Designing an antibody Fv against ribosomal protein uL23

We start with an antibody Fv that sits against a patch of loops and helix on uL23, a bacterial protein of the large ribosomal subunit. Every structure and binding effect here is computed, and none is measured at the bench.

The target: MENKEIMLKPVISEKSYTLANASNKYVFSVDTGVNKIEIKKAVESKYKVKVLDVNTVVRPGKRTRDWKTNKSSRKSDTRKAIVTLKKGDKIDEFLNI

The starting design: VH: QVQLQESGPGLVKPSETLSLTCTVSGFSLTPLGGHWVRQAPGKGLEWLGVIRRKGRTFYNTPFTSRLTISVDTSKNQFSLKLSSVTAADTAVYYCAREEKRGTLHWGQGTLVTVSS VL: EIVLTQSPDFQSVTPKEKVTITCRASQSVLKQLHWYQQKPDQSPKLLIKHASTLESGIPSRFSGSGSGTDFTLTINSLEAEDAATYYCQQGLLLPVTFGQGTKLEIK

Predicted complex (target, then binder):
């Protein structure tokens, strides 16, 4: 049993959808602090696929201003993982081209 | 032209299993996605599930305990079994072939009535 | 699960008028939104695929627009034969979902 659960939230955009269909690469939003090995294991376990590679990118949080209070704040950083699957493996929940 | 035709009994008794077959012509089912959708009289469309490549299935949440979808590639057919039916399962049942970006090509539909 | 909400549920329309039907998704479906026409006792028929692409054999008076969460089906000049129920369907993620339908009637 895994002692650590990783939240995998699929990123939905024209770019990410194209990556899935053309390159068998799936984009997820994950918590900061999750390493590539943990991401690989989580994806393989959840979707029963073989992961060949994981690349990660951190997206800095944007500043926002509350129009009612005129106070600014900074959103939390987010992290994206680009996961490459073995040829022939797919995440079936996506309806593909 | 791809054609889909549903077949099976039009009348099923309560508590029994509803069983339907979709025969596909014009294309091989592999690697096609075969879908089932139903429509109760006067109601909207309700998606039941799909069987896709490698025999993988995905069932809509209300049906996960009662629904089985299977495929026979040698006959170019896929099938639906819905167990423990009630009058609420009375509907026109459609099979459909999944096409690019999740569009559906529909069969003609078959009415199944659940009645004593 | 992606919920699709159509508006209006019903509309009675005079021939030759322009008709607009909307479909709103609970989350972005990109352009993977499709429109079907269903006449009584018939199966649904694909009209518009990928938000705006007219299916072969469908009259040019039908058009679609939108992306993300807000989509529109337009019938430019309504014909009597267009009386039917119209459904939107998202084709991005399982489970497949449909709008509740929009019934068009002729005045």
């Amino acid at each position: 049993m895994e002692n650590k659960e990783i939240m995998l939230k699929p990123v939905i955009s024209e770019k990410s959808y194209t990556l899935a269909n053309a390159s068998n690469k799936y984009v997820f939003s994950v918590d900061t602090g999750v390493n590539k090995i943990e991401i690989k294991k989580a994806v393989e376990s959840k979707y029963k696929v073989k992961v060949l590679d994981v690349n990660t990118v951190v997206r800095p949080g944007k500043r926002t201003r509350d129009w009612k209070t005129n106070k600014s704040s900074r959103k939390s950083d987010t992290r994206k993982a680009i996961v490459t699957l073995k040829k022939g493996d797919k995440i079936d929940e996506f309806l593909n081209i | 032209q791809v054609q889909l035709q549903e077949s099976g009994p039009g009348l099923v008794k309560p508590s029994e299993t509803l069983s339907l077959t979709c025969t596909v012509s014009g294309f091989s089912l592999t690697p096609l996605g075969g879908h089932w959708v139903r429509q109760a009289p006067g109601k909207g469309l309700e998606w039941l599930g799909v069987i896709r490549r490698k025999g993988r299935t995905f069932y809509n949440t209300p049906f996960t305990s009662r629904l089985t979808i299977s495929v026979d590639t040698s006959k170019n057919q896929f099938s639906l079994k819905l167990s423990s039916v009630t009058a609420a399962d009375t509907a026109v049942y459609y099979c459909a072939r999944e096409e690019k970006r999740g569009t559906l090509h529909w069969g003609q539909g078959t009415l199944v009535t659940v009645s004593s | 699960e992606i919920v699709l909400t159509q508006s209006p549920d019903f509309q009675s329309v005079t021939p030759k008028e322009k008709v607009t039907i909307t479909c709103r998704a609970s989350q972005s479906v990109l352009k993977q939104l499709h429109w079907y026409q269903q006449k009584p006792d018939q199966s649904p028929k694909l009209l518009i695929k990928h938000a705006s692409t007219l299916e072969s054999g469908i009259p040019s008076r039908f058009s679609g627009s939108g992306s993300g969460t807000d989509f529109t089906l337009t019938i430019n000049s309504l014909e009597a034969e267009d009386a039917a129920t119209y459904y939107c369907q998202q084709g991005l993620l399982l489970p497949v979902t449909f709008g509740q339908g929009t019934k068009l009637e002729i005045k």

H: and L: mark the binder's heavy and light chains, and residues without a prefix belong to the target. Numbering runs sequentially along each chain and follows no antibody scheme.

CDR-H2 supplies the charged contacts. H:Arg53 and H:Arg56 form salt bridges with Asp92, H:Arg52 and H:Lys54 hydrogen bond to the target's backbone, and H:Phe58 rests against Glu93. The light chain's share is mostly nonpolar. In CDR-L1, L:Leu30 covers Ile12, Ser13 and Tyr17, while CDR-L3 runs alongside Glu93 to Leu95, pairing backbone with backbone.

1. Does L:leucine 92 to isoleucine cost us anything in binding? No cost is predicted; binding holds. This CDR-L3 residue keeps its contact with Tyr17 and its backbone hydrogen bond with Leu95, and both it and L:Leu93 now reach Ile12. The extra nonpolar contact brings no clear advantage, so we keep the starting design.

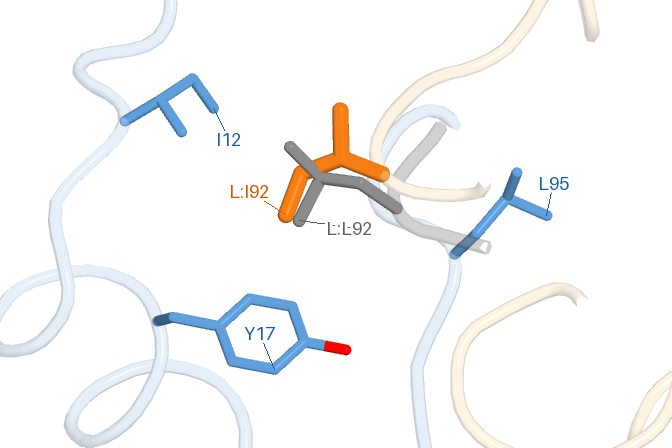
L:leucine 92 to isoleucine, with the old side chain gray, the new one orange, and target residues Ile12, Tyr17 and Leu95 blue. Only one of the repeated predictions is pictured each time, with dashes for its possible hydrogen bonds; a bond that most other predictions lack is treated as absent in the text.

2. Would a variant with H:arginine 101 to valine and L:leucine 30 to tyrosine outcompete the best design so far? No, it is predicted to lose badly. H:Arg101 in CDR-H3 only grazes Tyr17, Asn96 and Ile97, whereas L:Leu30 lies against Ile12, Ser13 and Tyr17. A tyrosine may be too large there, but the variant cannot be placed reliably, and either substitution could be responsible.

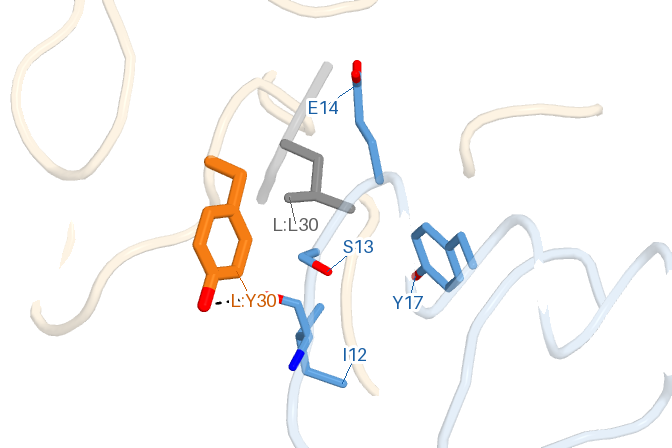
L:leucine 30 to tyrosine, beside Ile12, Ser13, Glu14 and Tyr17.

3. Does L:glutamine 32 to arginine, with L:glycine 91 to tyrosine, leave binding unchanged? No, predicted binding goes down. The glutamine leans on Tyr17 and the glycine just brushes Leu95. Two larger side chains could crowd this area, though we have no trustworthy model of the new complex to confirm it.

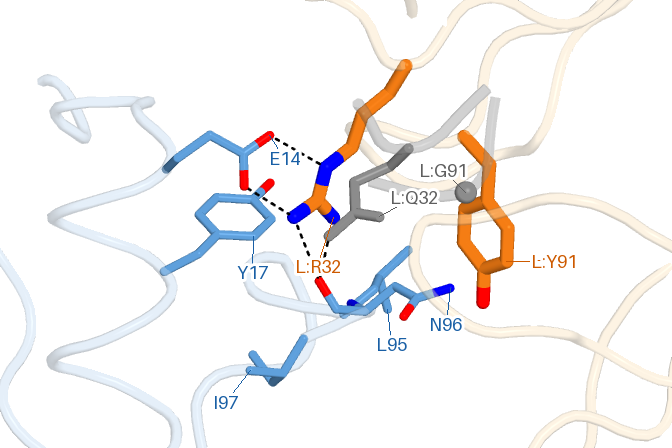
L:glutamine 32 to arginine and L:glycine 91 to tyrosine, near Tyr17, Leu95 and Asn96.

4. Do we give up any binding with L:valine 96 to glutamate? No, computed binding stays about level. This CDR-L3 position trades nonpolar contact with Leu95 for a hydrogen bond to Asn96. Elsewhere, H:Lys54 gains a bond to the Lys48 backbone, while H:Arg56 loses its salt bridge with Asp92. Such gains and losses seem to cancel, and the valine stays.

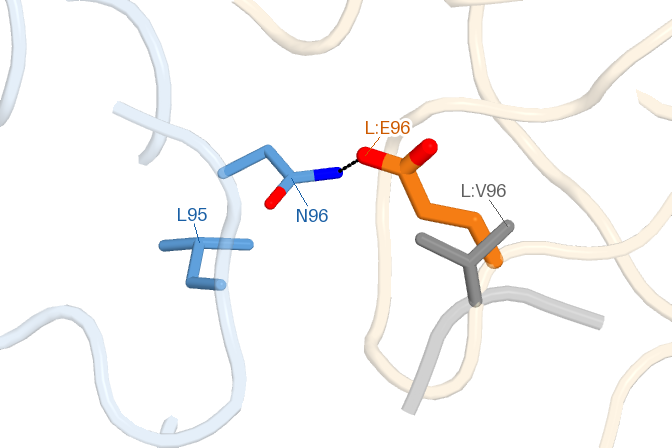
L:valine 96 to glutamate, with Leu95 and Asn96.

5. Would the H:glutamate 98 to tyrosine variant beat the best design so far to the target? Yes, the prediction is that it would. The CDR-H3 glutamate hardly reaches Leu95 and Asn96, but the tyrosine settles against Leu95, and H:Arg56 picks up a hydrogen bond to the Lys48 backbone. An aromatic ring is probably a better neighbour for leucine than a charged carboxylate is. We carry H:Tyr98 forward.

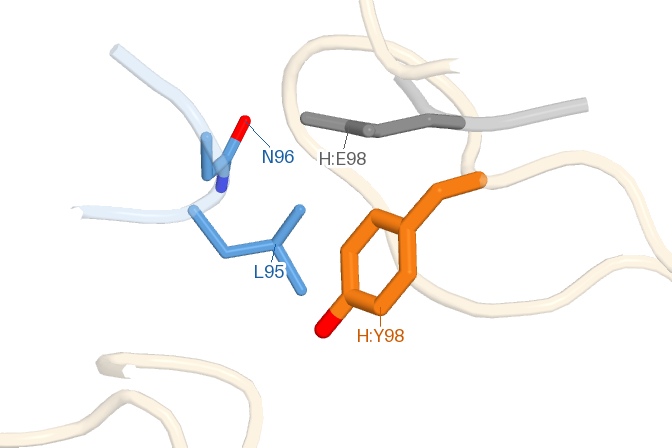
H:glutamate 98 to tyrosine, with Leu95 and Asn96.

6. Is binding the same after H:arginine 52 to histidine and L:leucine 93 to methionine? No, it is predicted to fall steeply. The arginine donates a hydrogen bond to the Asp92 backbone, and the leucine sits against Phe94. Histidine's ring may fit poorly, or the more flexible methionine may cover Phe94 less well. With no dependable placement for the variant, this step cannot tell us which.

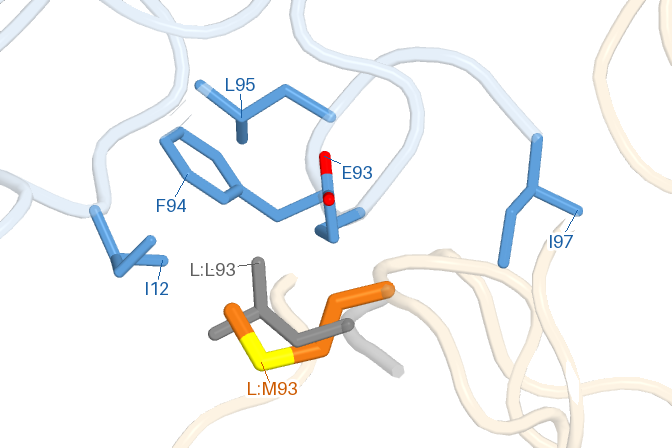
L:leucine 93 to methionine, near Ile12, Glu93, Phe94 and Leu95.

7. Does H:arginine 52 to tyrosine cost us anything? Yes, a great deal of predicted binding is lost. Again we replace the side chain that bonds to the Asp92 backbone, and again no convincing complex emerges. This time position 52 alone is responsible. The cause might be the missing arginine or the rigid ring that takes its place.

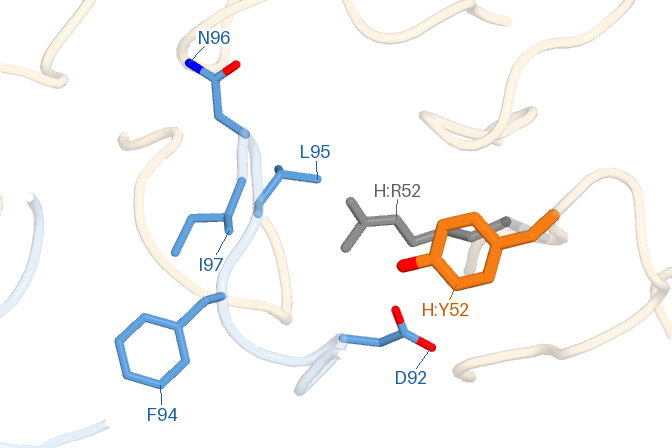
H:arginine 52 to tyrosine, with the variant laid onto the earlier design's pose near Asp92, Phe94 and Asn96.

8. Would the L:leucine 94 to lysine variant win out over the best design so far? No, it is expected to lose by a wide margin. L:Leu94 pairs its backbone with Glu93 and lies against both Glu93 and Leu95. Lysine might look like a partner for the glutamate, but it probably puts a charge where nonpolar packing is needed. That remains an inference, since the variant's position on the target is uncertain.

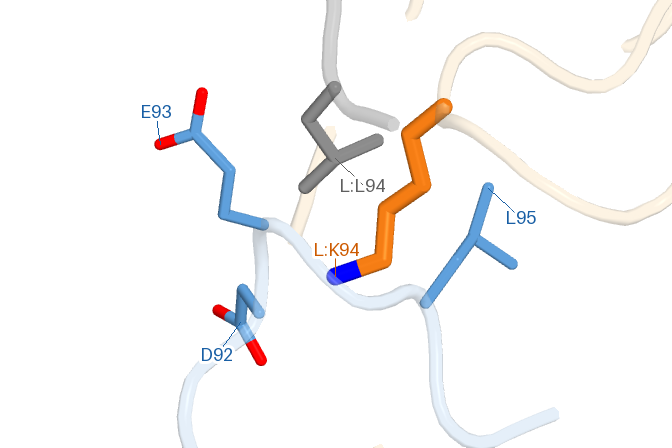
L:leucine 94 to lysine, beside Asp92, Glu93 and Leu95.

9. Do H:leucine 32 to proline and L:glycine 91 to alanine leave binding where it is? No, computed binding drops. H:Leu32 in CDR-H1 rests on Asn96, whereas the proline makes no lasting contact. The alanine's backbone gains a hydrogen bond to Asn96 and L:Gln32 gains contact with Tyr17, apparently too little to compensate. Proline may distort its loop, or position 91 may need glycine.

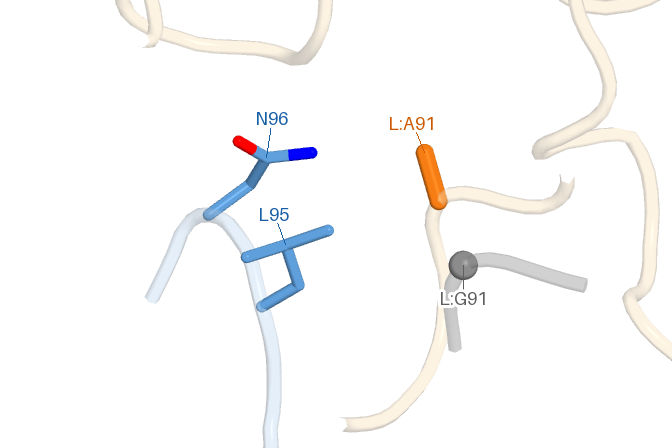
L:glycine 91 to alanine, with Leu95 and Asn96.

10. Is there a price in binding for H:phenylalanine 58 to leucine together with L:leucine 92 to isoleucine? No, the pair is predicted to gain binding. H:Leu58 still touches Glu93. L:Ile92 keeps the leucine's contacts with Ile12, Tyr17 and Leu95, and its backbone adds a hydrogen bond to Tyr17. L:Leu93 reaches Pro10 and H:Leu32 reaches Leu95, although H:Lys54 loses a salt bridge with Asp89. Broader nonpolar coverage may explain the gain. The isoleucine alone makes little difference in step 1, but H:Leu58 is not tested alone, so we credit the pair and keep both.

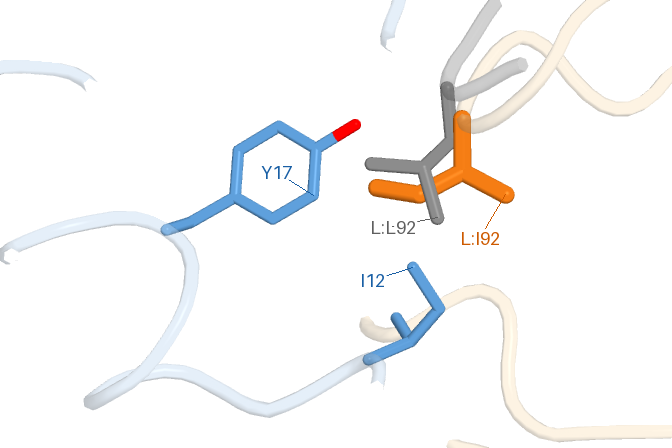
L:leucine 92 to isoleucine, with Ile12 and Tyr17.

11. Would a variant with H:arginine 52 to valine and L:serine 28 to valine outcompete the best design so far? Yes, by prediction it would. H:Val52 gives up the arginine's hydrogen bonds to the Asp92 and Phe94 backbone but stays against Asp92. H:Arg53 now presses on Asp92 too and bonds to it through its own backbone, while H:Lys54 bonds to the Lys48 backbone. The losses include the H:Arg56 salt bridge with Asp92 and the H:Leu58 contact with Glu93. Either residue at L:28 only skims Ile12, so a compact H:Val52 letting CDR-H2 resettle is the likelier cause, though it is not isolated. Both substitutions go forward.

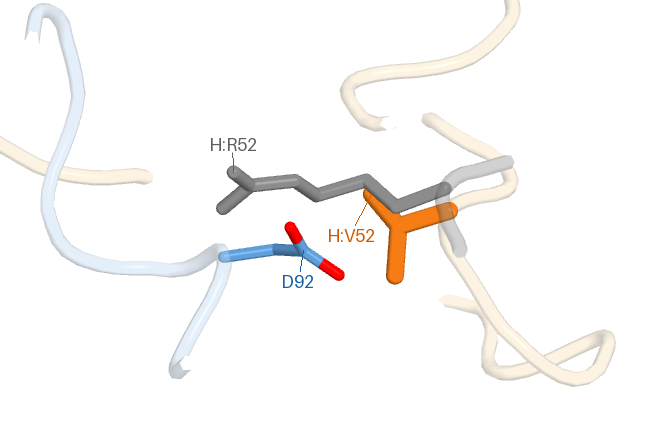
H:arginine 52 to valine beside Asp92, with the old binder laid onto the new pose.

12. Does H:valine 52 to tyrosine, with H:lysine 54 to arginine, leave binding unchanged? No, modelled binding goes down. The tyrosine still touches Asp92, but H:Arg53 loses its packing against Lys90 and Asp92 and its backbone bond to Asp92. H:Arg54 keeps neither the lysine's bond to Lys48 nor its salt bridge with Asp89. H:Arg56 regains Asp92 and H:Leu58 regains Glu93, which seems insufficient.

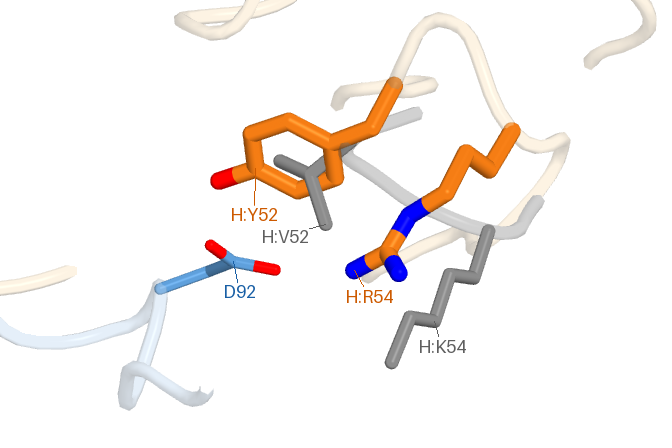
H:valine 52 to tyrosine and H:lysine 54 to arginine near Asp92, with the old binder laid onto the new pose.

13. Does H:valine 52 to tyrosine cost us binding on its own? Yes, and the predicted loss is large. H:Arg53 loses the same contacts as in step 12, so the tyrosine is enough to disturb it. Why that pair suffers less is not clear from the contacts. Since tyrosine fares badly against both flexible arginine and small, uncharged valine, the ring's bulk is a likelier problem than the lack of charge.

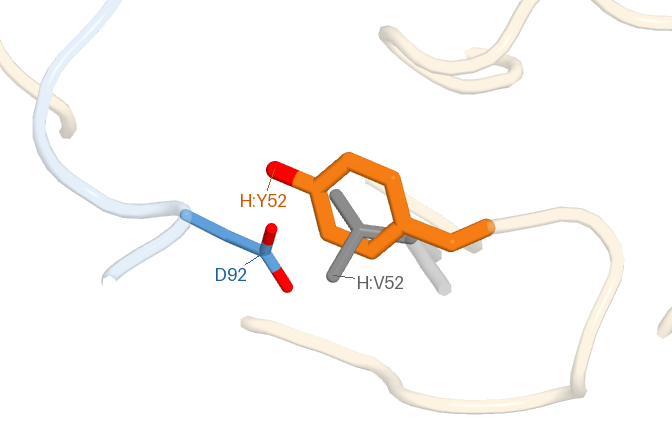
H:valine 52 to tyrosine beside Asp92, with the old binder laid onto the new pose.

14. Would the L:glycine 91 to leucine variant displace the best design so far from the target? No, it is predicted to lose. The glycine scarcely meets Leu95 and Asn96, and the leucine adds a backbone hydrogen bond to Asn96, with further bonds appearing nearby. But H:Tyr98 comes off Leu95, and the backbones of H:Arg101 and H:Gly102 let go of Asn96. A side chain here probably crowds CDR-H3, which would also fit steps 3 and 9.

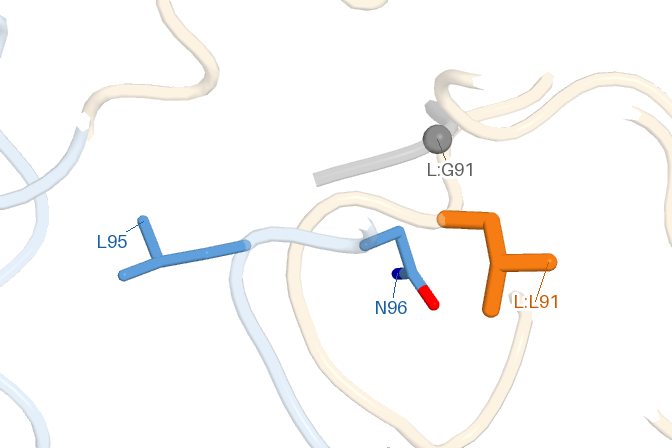
L:glycine 91 to leucine, with Leu95 and Asn96.

15. Is binding unaffected by H:arginine 56 to leucine? No, computed binding falls sharply. In the best design so far, this arginine bonds to the backbones of Lys46 and Tyr47, lies along Tyr47 and Lys48, and forms a salt bridge with Glu93. Leucine can supply none of those polar links. The binder is modelled in a different pose, with H:Leu56 against Ile12, which suggests that the arginine helps set its orientation.

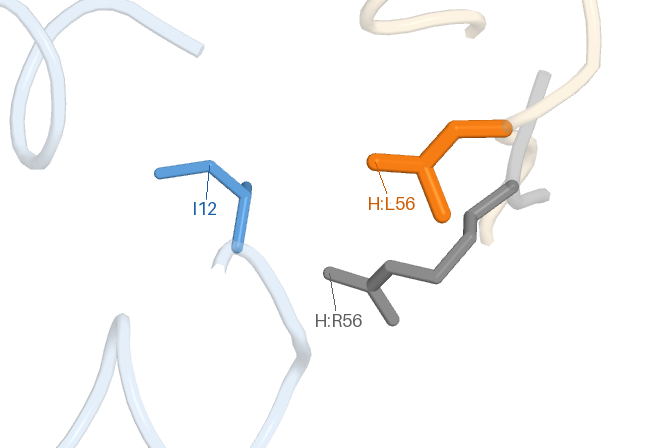
H:arginine 56 to leucine near Ile12, with the old binder laid onto the new pose.

The best design overall comes from step 11 and carries H:Val52, H:Leu58, H:Tyr98, L:Val28 and L:Ile92. It is predicted to bind far better than the start, and its interface is modelled with confidence.

Its sequence: VH: QVQLQESGPGLVKPSETLSLTCTVSGFSLTPLGGHWVRQAPGKGLEWLGVIVRKGRTLYNTPFTSRLTISVDTSKNQFSLKLSSVTAADTAVYYCARYEKRGTLHWGQGTLVTVSS VL: EIVLTQSPDFQSVTPKEKVTITCRASQVVLKQLHWYQQKPDQSPKLLIKHASTLESGIPSRFSGSGSGTDFTLTINSLEAEDAATYYCQQGILLPVTFGQGTKLEIK

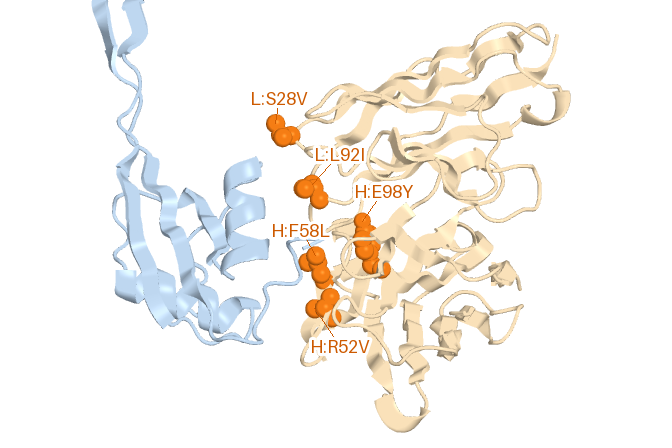
The whole final complex, with the target pale blue, the binder pale orange, and side chains that differ from the start as orange spheres.

So what does this target want from a binder? Over Pro10, Ile12, Tyr17, Phe94 and Leu95, the predictions favor nonpolar side chains. L:Leu30, L:Ile92, L:Leu93 and L:Leu94 provide aliphatic cover, and H:Tyr98 sets a ring against Leu95. Backbone hydrogen bonds tie CDR-L3 to Glu93 and Leu95, and tie H:Arg101 and H:Gly102 to Asn96.

For the acidic patch, the predictions favor long, positive side chains in CDR-H2: H:Arg53 for Asp92, H:Lys54 for Asp89, and H:Arg56 for Glu93 and the backbone of Lys46 and Tyr47. They also favor a compact valine at H:52 and glycine at L:91, apparently to leave their neighbours room. They argue against a ring at H:52, a bulky side chain at L:91, lysine at L:94 and leucine at H:56.